# Shaping a minibinder for a two component regulator propeller

The binder covers a largely nonpolar surface of β-strands, bordered by loops that carry tyrosines. This surface belongs to a two component regulator propeller from the FCB group, and the sequence shown may be just one domain of that protein.

Target sequence: MVNSIAIDGSGNKWFGTYRGGLAKFDGTNWTAYYTENSGLPNDYIYSIAIDGSGNKWIGTKGGLAKFDNKSWTVYKSANSGLLDDTVLSIAIDGSGNKWIGTYSGGLEVYKEGGVVSVK

Starting sequence of the 90-residue binder: MADFYALTFKDIADAARAMARMRREELENEDDDFFLASVRLPDGTIQALMGILNPDEETNERLEKLFRRIAEEYGEEFEVVDLDEWLEEQ

The two are predicted to dock like this:
Amino acid sequence: MVNSIAIDGSGNKWFGTYRGGLAKFDGTNWTAYYTENSGLPNDYIYSIAIDGSGNKWIGTKGGLAKFDNKSWTVYKSANSGLLDDTVLSIAIDGSGNKWIGTYSGGLEVYKEGGVVSVK
Amino acid sequence: MADFYALTFKDIADAARAMARMRREELENEDDDFFLASVRLPDGTIQALMGILNPDEETNERLEKLFRRIAEEYGEEFEVVDLDEWLEEQ
Repeated sequence: MVNSIAIDGSGNKWFGTYRGGLAKFDGTNWTAYYTENSGLPNDYIYSIAIDGSGNKWIGTKGGLAKFDNKSWTVYKSANSGLLDDTVLSIAIDGSGNKWIGTYSGGLEVYKEGGVVSVK
Repeated sequence: MADFYALTFKDIADAARAMARMRREELENEDDDFFLASVRLPDGTIQALMGILNPDEETNERLEKLFRRIAEEYGEEFEVVDLDEWLEEQ
């Protein structure tokens, strides 16, 4: 079940799925990313946003992930300023700040150097 | 009733708050096949599109009331969109 979609600067469609992880469609081929074959922290995807550098920011039940087509970086409450691992929404502003809504209802902003609560 | 609701936000923080609120309310209703997508439009605004793929009438009425309440809270108006057409335009 598809929960979210984002489109990158090359026209690829990225689909976040309920229990099925992340899928990319390039117009011809599908590529699947899930916890067992990648650095994705959880297969329950709630939100996807793509920043100006082409990085995919993925909100999951198990943290926030950044994917640059090569490496995965995972942000969780245990290793960052993220207050709630259940990341429901991501919006990226014109300056590249990532606005993150979590299950607990707080709003957090990712700036270079870490996650900062806006509360 | 496969129509979806779209909201366009000028304030990015509002977009993040509203989308998280919608997802949170739908997660607390475990039987919904809730779909939420967003795109950043060329003018810098965020358009959020949401709905349930196969809603019954009661669920659709509940979602419409929720979307109207959120649209009023942020001073925006929602529009009804066809999901397939929306996806093709992205």

The binder's first helix lies across the target from Trp99 to Tyr103. Its second strand runs beside the target's first residues, and its third helix reaches the target's Ile5.

All structures and binding effects here come from computation, not experiment. Each variant makes replacements in the binder and is compared with the working design, the best one so far.

## The first helix and its neighbors

What happens with R24S and D33N? The predicted effect is negative. The binder's Arg24, in the first helix, hydrogen-bonds to the target backbone at Thr102 and Tyr103. Serine still rests against Tyr103 but loses these bonds, probably for lack of reach. Loop residue 33 keeps its contact with the target's Met1, making position 24 the likelier cause.

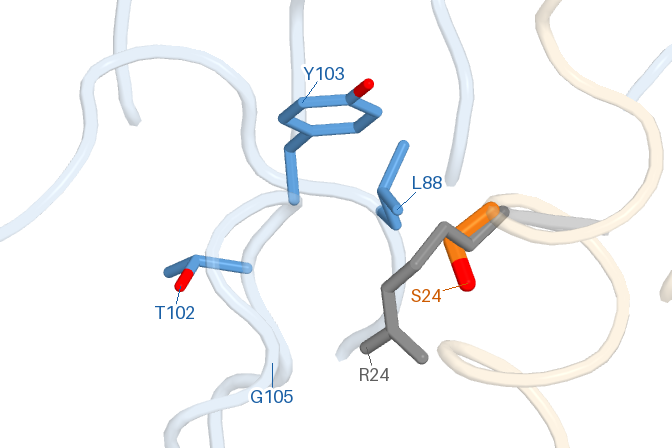
R24S near the target's Thr102 and Tyr103, with the old side chain gray, the new one orange and target residues blue. These views use one predicted model apiece and draw its polar contacts as dashes; a bond that most other predictions lack is treated as absent in the text.

How does the design respond to E28Q and F35L? The predicted effect is neutral. Glutamine gives up Glu28's hydrogen bond to the target's Tyr103. On the second strand, leucine keeps Phe35's contact with the target's Ile5 but leaves Val2 and Asn3, while the binder's Leu36 gains a backbone hydrogen bond to Ser4. The lost contacts may be dispensable or offset.

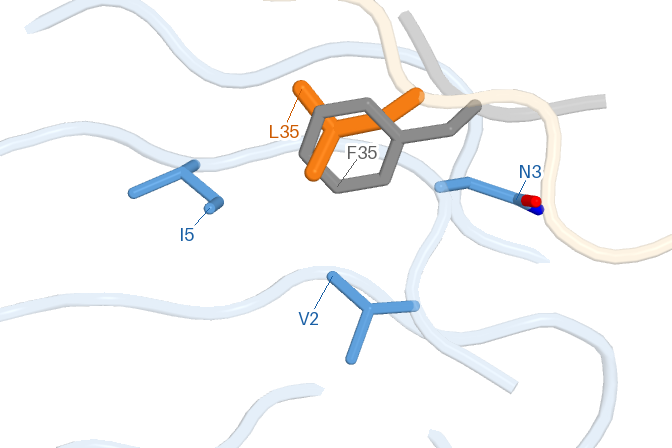
F35L beside the target's Val2, Asn3 and Ile5.

What follows from M19D and L27R? Their predicted effect is strongly negative. In the working design, Met19 lies against the target's Ser89, and Leu27 against Tyr46 and Tyr103. The variant has no reliable placement on the target. Charging these nonpolar helix positions could make them costly to bury, though either replacement might dominate.

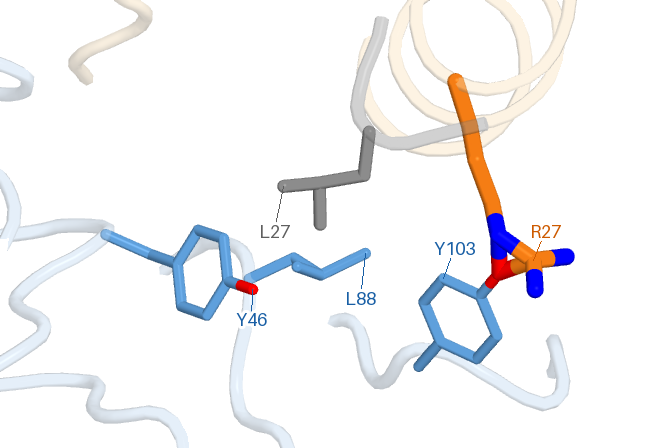
L27R with the target's Tyr46, Leu88 and Tyr103.

How do R23K and R24Q fare together? The pair has a negative predicted effect. The binder's Arg23 hydrogen-bonds to the target backbone at Asn3 and Tyr46. Lysine retains a bond to Asn3 and contact with Tyr46 and Leu88, but cannot reproduce that backbone bridge. Gln24 rests on the target's Tyr103 without Arg24's hydrogen bonds, so both losses may contribute.

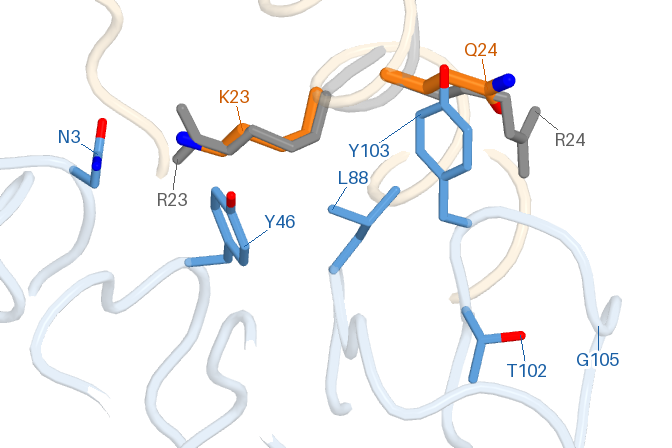
R23K and R24Q among the target's Asn3, Tyr46, Thr102 and Tyr103.

And R24K with S38A? Here the predicted effect is neutral. Lysine preserves the hydrogen bond to the target's Tyr103 backbone, though not to Thr102. Alongside the serine and glutamine results, this suggests that position 24 suits a long, positively charged donor. The binder's Ser38 only grazes the target, leaving little for alanine to lose.

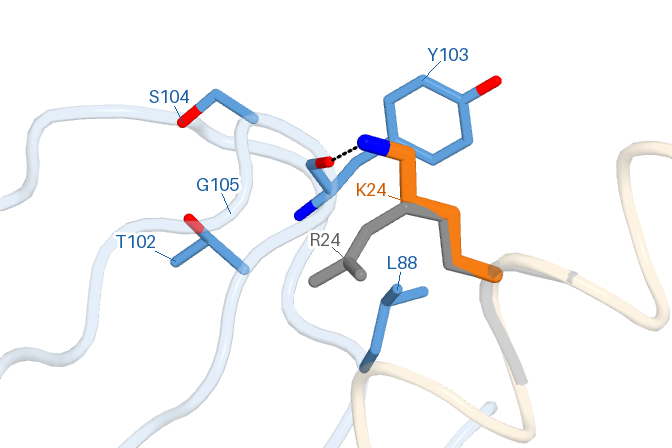
R24K near the target's Thr102 and Tyr103.

What do L27W and L53F bring? The predicted effect is negative. Tryptophan keeps Leu27's contact with the target's Tyr103 but trades Tyr46 for Thr86 and Leu88, and the binder's Glu28 loses its bond to Tyr103. The large ring may fit poorly between the tyrosines. Phe53, in a binder loop, merely brushes the target's Val2.

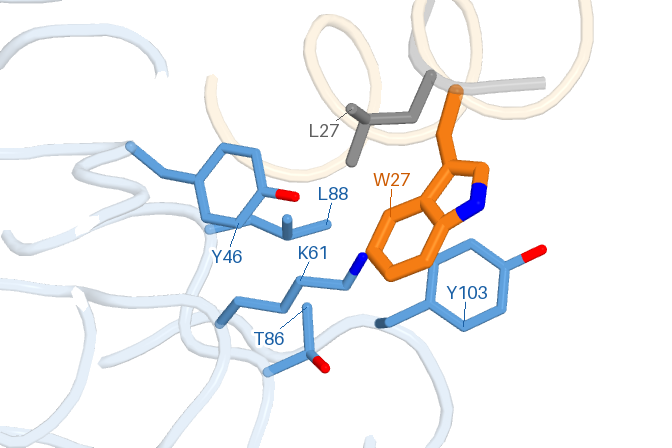
L27W among the target's Tyr46, Thr86, Leu88 and Tyr103.

What does R23L do alone? It has a negative predicted effect. Leucine contacts only the target's Leu88, giving up the hydrogen bonds and packing at Asn3 and Tyr46. The binder's Glu28 also loses its bond to Tyr103. This isolated replacement suggests that arginine's polar tip and reach both matter.

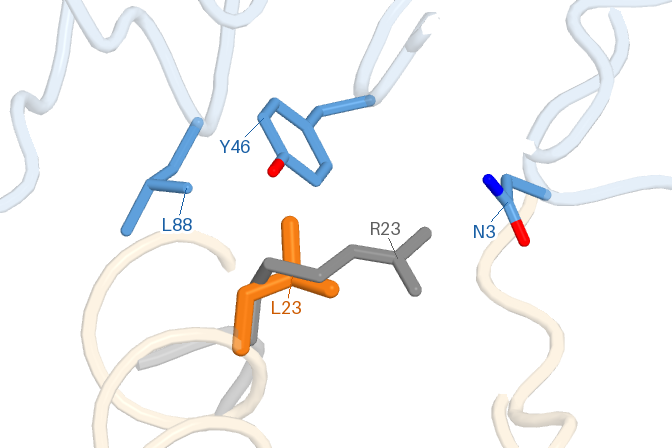
R23L beside the target's Asn3, Tyr46 and Leu88.

## Along the helix and the strands

How do A13I and F34Q affect the design? Their predicted effect is negative. Isoleucine keeps Ala13's contact with the target's Trp99 and adds Leu107, while strand position 34 stays on the fringe of Val2 and Asn3. These contacts do not explain the decline.

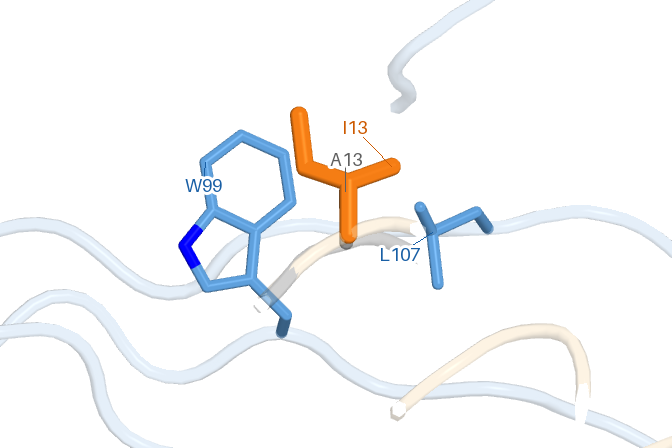
A13I next to the target's Trp99 and Leu107.

What comes of R17F with L36E? For this pair the predicted effect is strongly negative. The binder's Arg17 normally leans on the target's Leu107, and Leu36 pairs its backbone with Asn3. No dependable complex emerges for the variant. Glutamate may be unwelcome in the paired strand, but the phenylalanine could also be responsible.

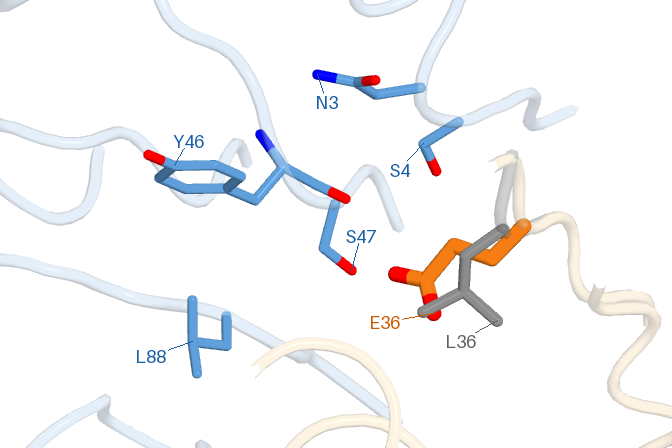
L36E near the target's Asn3, Ser4, Tyr46 and Leu88.

What if R17G accompanies L27W? The predicted effect is strongly negative, and the binder's position becomes uncertain. Glycine removes the side chain that meets the target's Leu107 and tends to destabilize helices. Since Trp27 did less harm with a different partner, glycine plausibly adds to a poor fit at the target's tyrosines.

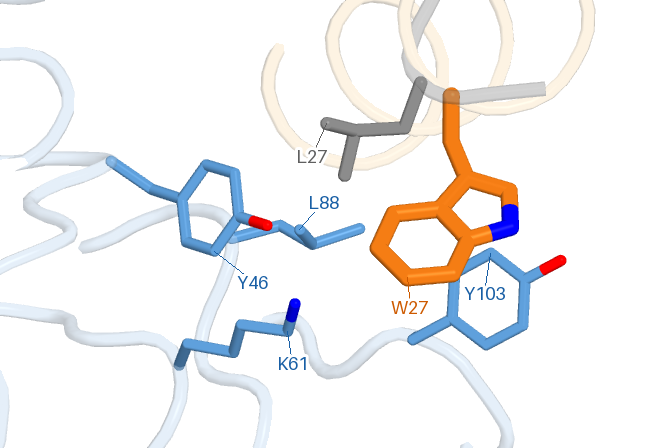
L27W with the target's Tyr46, Lys61, Leu88 and Tyr103.

What is the effect of R40K? It is predicted to be neutral. On the second strand, Arg40 only skims the target's Ile92 to Gly94, whereas lysine hydrogen-bonds to the Ile92 backbone. The binder's Ile12 gains contact with Ile92, but its Leu87 leaves Ile5, so gains and losses may cancel.

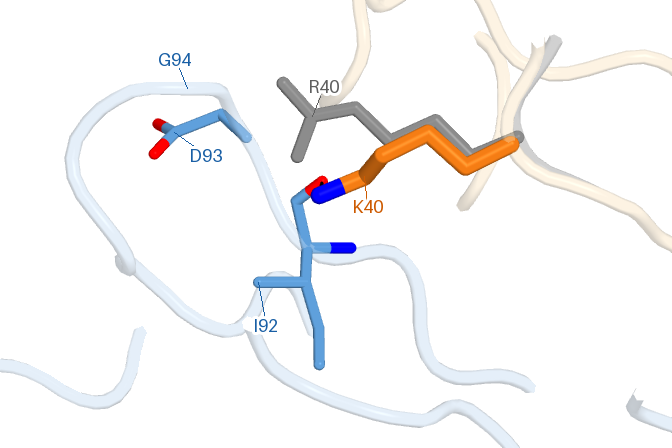
R40K beside the target's Ile92, Asp93 and Gly94.

Where do R17Y and I46Y lead? Their predicted effect is neutral too. The binder's Tyr17 has weaker contact with the target's Leu107 than arginine had, while the new tyrosine on its third strand settles against Ala91. Arginine therefore seems replaceable at 17, at least in this pairing.

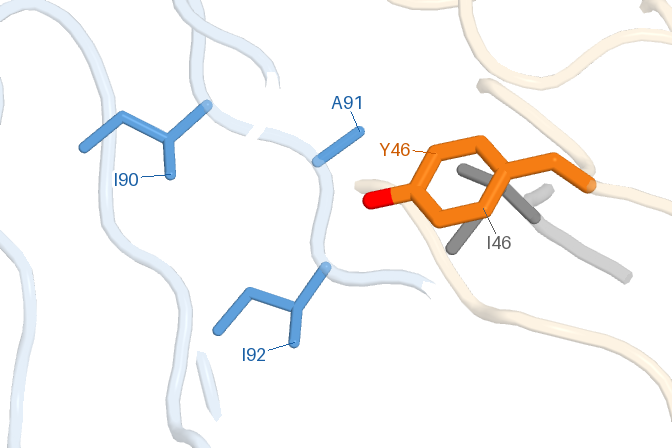
I46Y near the target's Ile90, Ala91 and Ile92.

How does the binder take A16L and W86R? The predicted effect is strongly negative, with no trustworthy bound arrangement. Ala16 sits close against the target's Trp99 and hydrogen-bonds through its backbone to Ser89, so leucine may push the helix away. The binder's Trp86 has no persistent target contact, but losing it could disturb the fold.

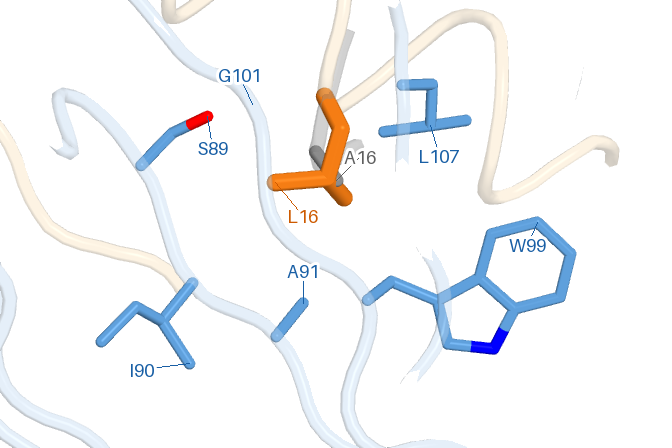
A16L among the target's Ser89, Ala91, Trp99 and Leu107.

What does L27A change by itself? A negative effect is predicted. Alanine leaves the target's Tyr46 and scarcely reaches Tyr103, and the binder's Arg24 and Glu28 lose their hydrogen bonds to Tyr103. Leucine apparently fills this space and steadies its neighbors, a job for which alanine seems too small and tryptophan too large.

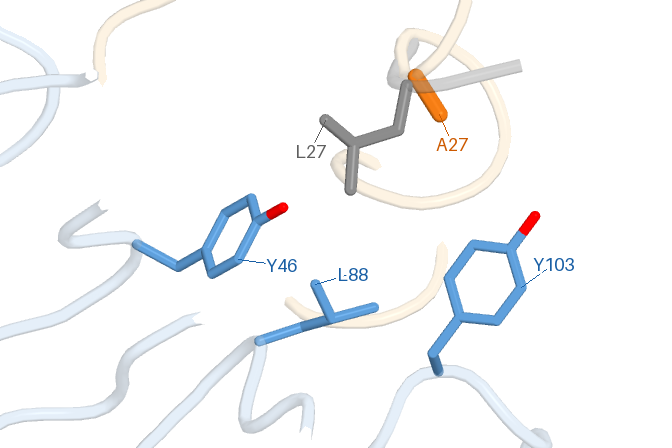
L27A with the target's Tyr46, Leu88 and Tyr103.

What results from I12P and D33G? The predicted effect is positive, and this variant becomes the working design. Proline keeps Ile12's contacts with the target's Asp93 and Trp99 but drops Ala91, and glycine releases Met1. Lost contacts do not explain a gain. Proline may suit the early part of the helix, or glycine may relax the loop.

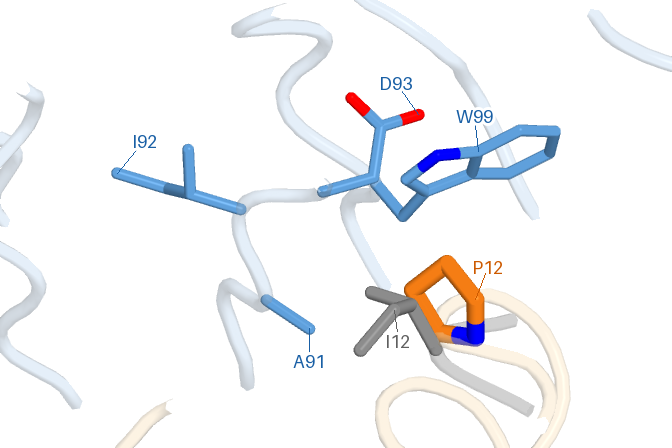
I12P near the target's Ala91, Asp93 and Trp99.

## Around the target's first strand

What do E28H and L87F do? Their predicted effect is negative. Histidine loses Glu28's bond to the target's Tyr103. In the third helix, phenylalanine extends Leu87's contact with the target's Ile5 to Ile7 and Lys13. The cause is unclear, since the earlier Gln28 variant lost the same bond without a net cost.

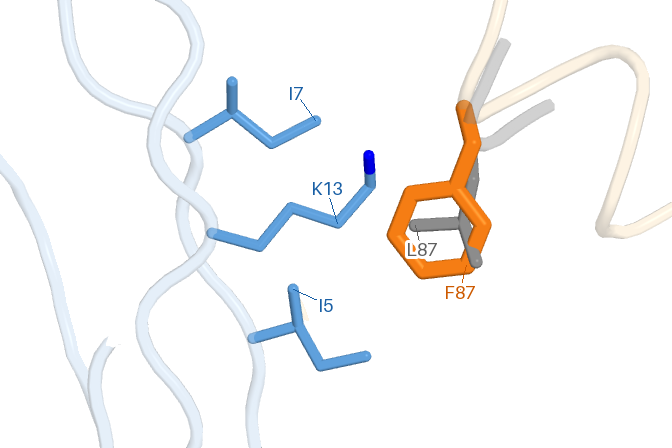
L87F beside the target's Ile5, Ile7 and Lys13.

How does F35I fare? Its predicted effect is positive, and it is carried forward. Phenylalanine spreads over the target's Val2 to Ile5, while isoleucine concentrates on Ile5. The binder's Leu36 gains backbone hydrogen bonds to Ser4 and Ile5, and its Ala37 gains contact with Ile5. Isoleucine branches near the backbone and favors strands, which may improve the pairing in a way leucine did not.

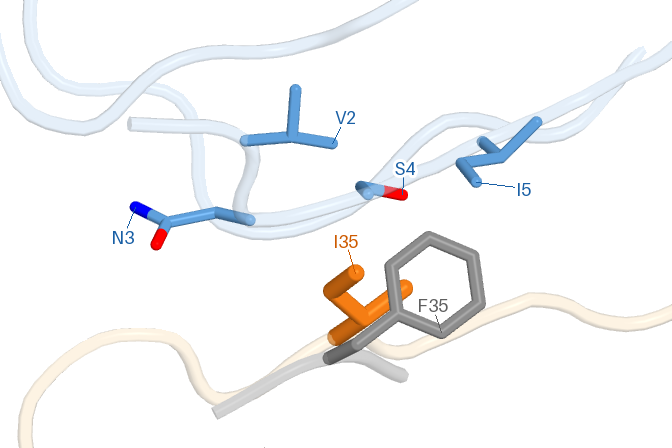
F35I alongside the target's Val2, Asn3, Ser4 and Ile5.

What about L36I with S38Q? The predicted effect is positive, and both join the working design. Ile36 keeps the backbone pairing with the target's Asn3 and Ile5, though the Ser4 bond goes. Where serine made only glancing contact, Gln38 pairs its backbone with the target's Ile5 and hydrogen-bonds through its side chain to the Ile48 and Ile90 backbones. The binder's Trp86 also meets the target's Ile7. Glutamine's reach is a plausible explanation, but neither replacement is tested alone.

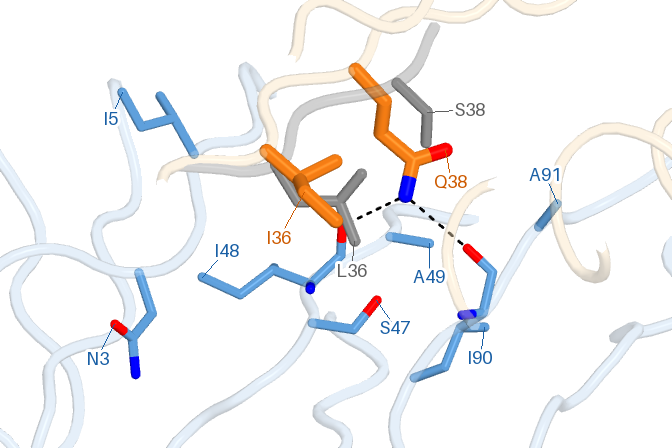
L36I and S38Q near the target's Asn3, Ile5, Ile48 and Ile90.

What happens with R23M and L87V? The predicted effect is negative. Methionine lies against the target's Tyr46 and Leu88 but lacks arginine's hydrogen bonds, echoing the leucine result at 23. Val87 trades the target's Ile5 for Ile7, and the binder's Gln38 loses its backbone pairing with Ile5. Either replacement could contribute.

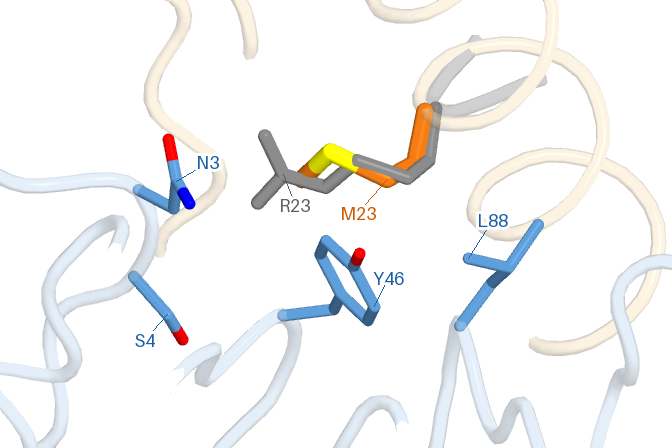
R23M with the target's Asn3, Tyr46 and Leu88.

## The whole interface

The best design carries I12P, D33G, F35I, L36I and S38Q. Its predicted improvement over the start is large, and its interface is modelled with confidence.

Final binder sequence: MADFYALTFKDPADAARAMARMRREELENEDDGFIIAQVRLPDGTIQALMGILNPDEETNERLEKLFRRIAEEYGEEFEVVDLDEWLEEQ

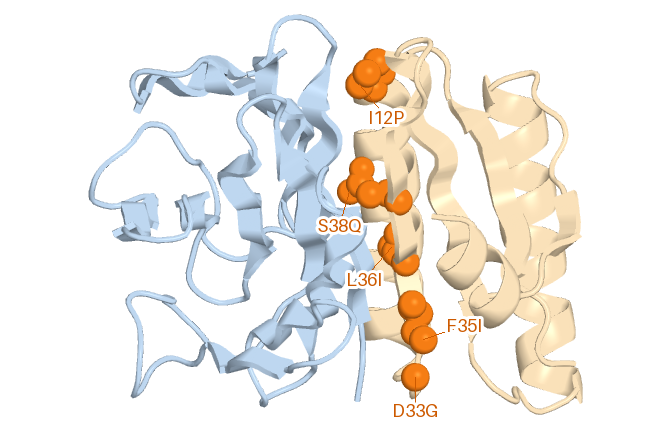
The final complex, with the target pale blue, the binder pale orange and side chains that differ from the start as orange spheres.

On the binder's first helix, the predictions favor Arg23 bridging the target backbone at Asn3 and Tyr46, a long positive donor at 24 for the Tyr103 backbone, and a medium nonpolar side chain at 27 between Tyr46 and Tyr103. With less certainty, they favor keeping small residues at 13 and 16 against the target's Trp99, and Met19 against Ser89. Pro12 and the loop's Gly33 are supported as a pair.

On the second strand, they favor pairing with the target's Asn3 and Ile5, with Ile35 most clearly supported, and Ile36 together with a Gln38 that reaches the Ile48 and Ile90 backbones. In the third helix, Leu87 remains the preferred partner for the target's Ile5.

The predictions argue against nonpolar residues at binder position 23 and very small or bulky ones at 27. Paired replacements also suggest avoiding charges at 19, 27 and 36, bulk at 16 and glycine at 17. Overall, they favor a binder that pairs with the target's strand, satisfies its exposed backbone and fits closely against its aromatic rings.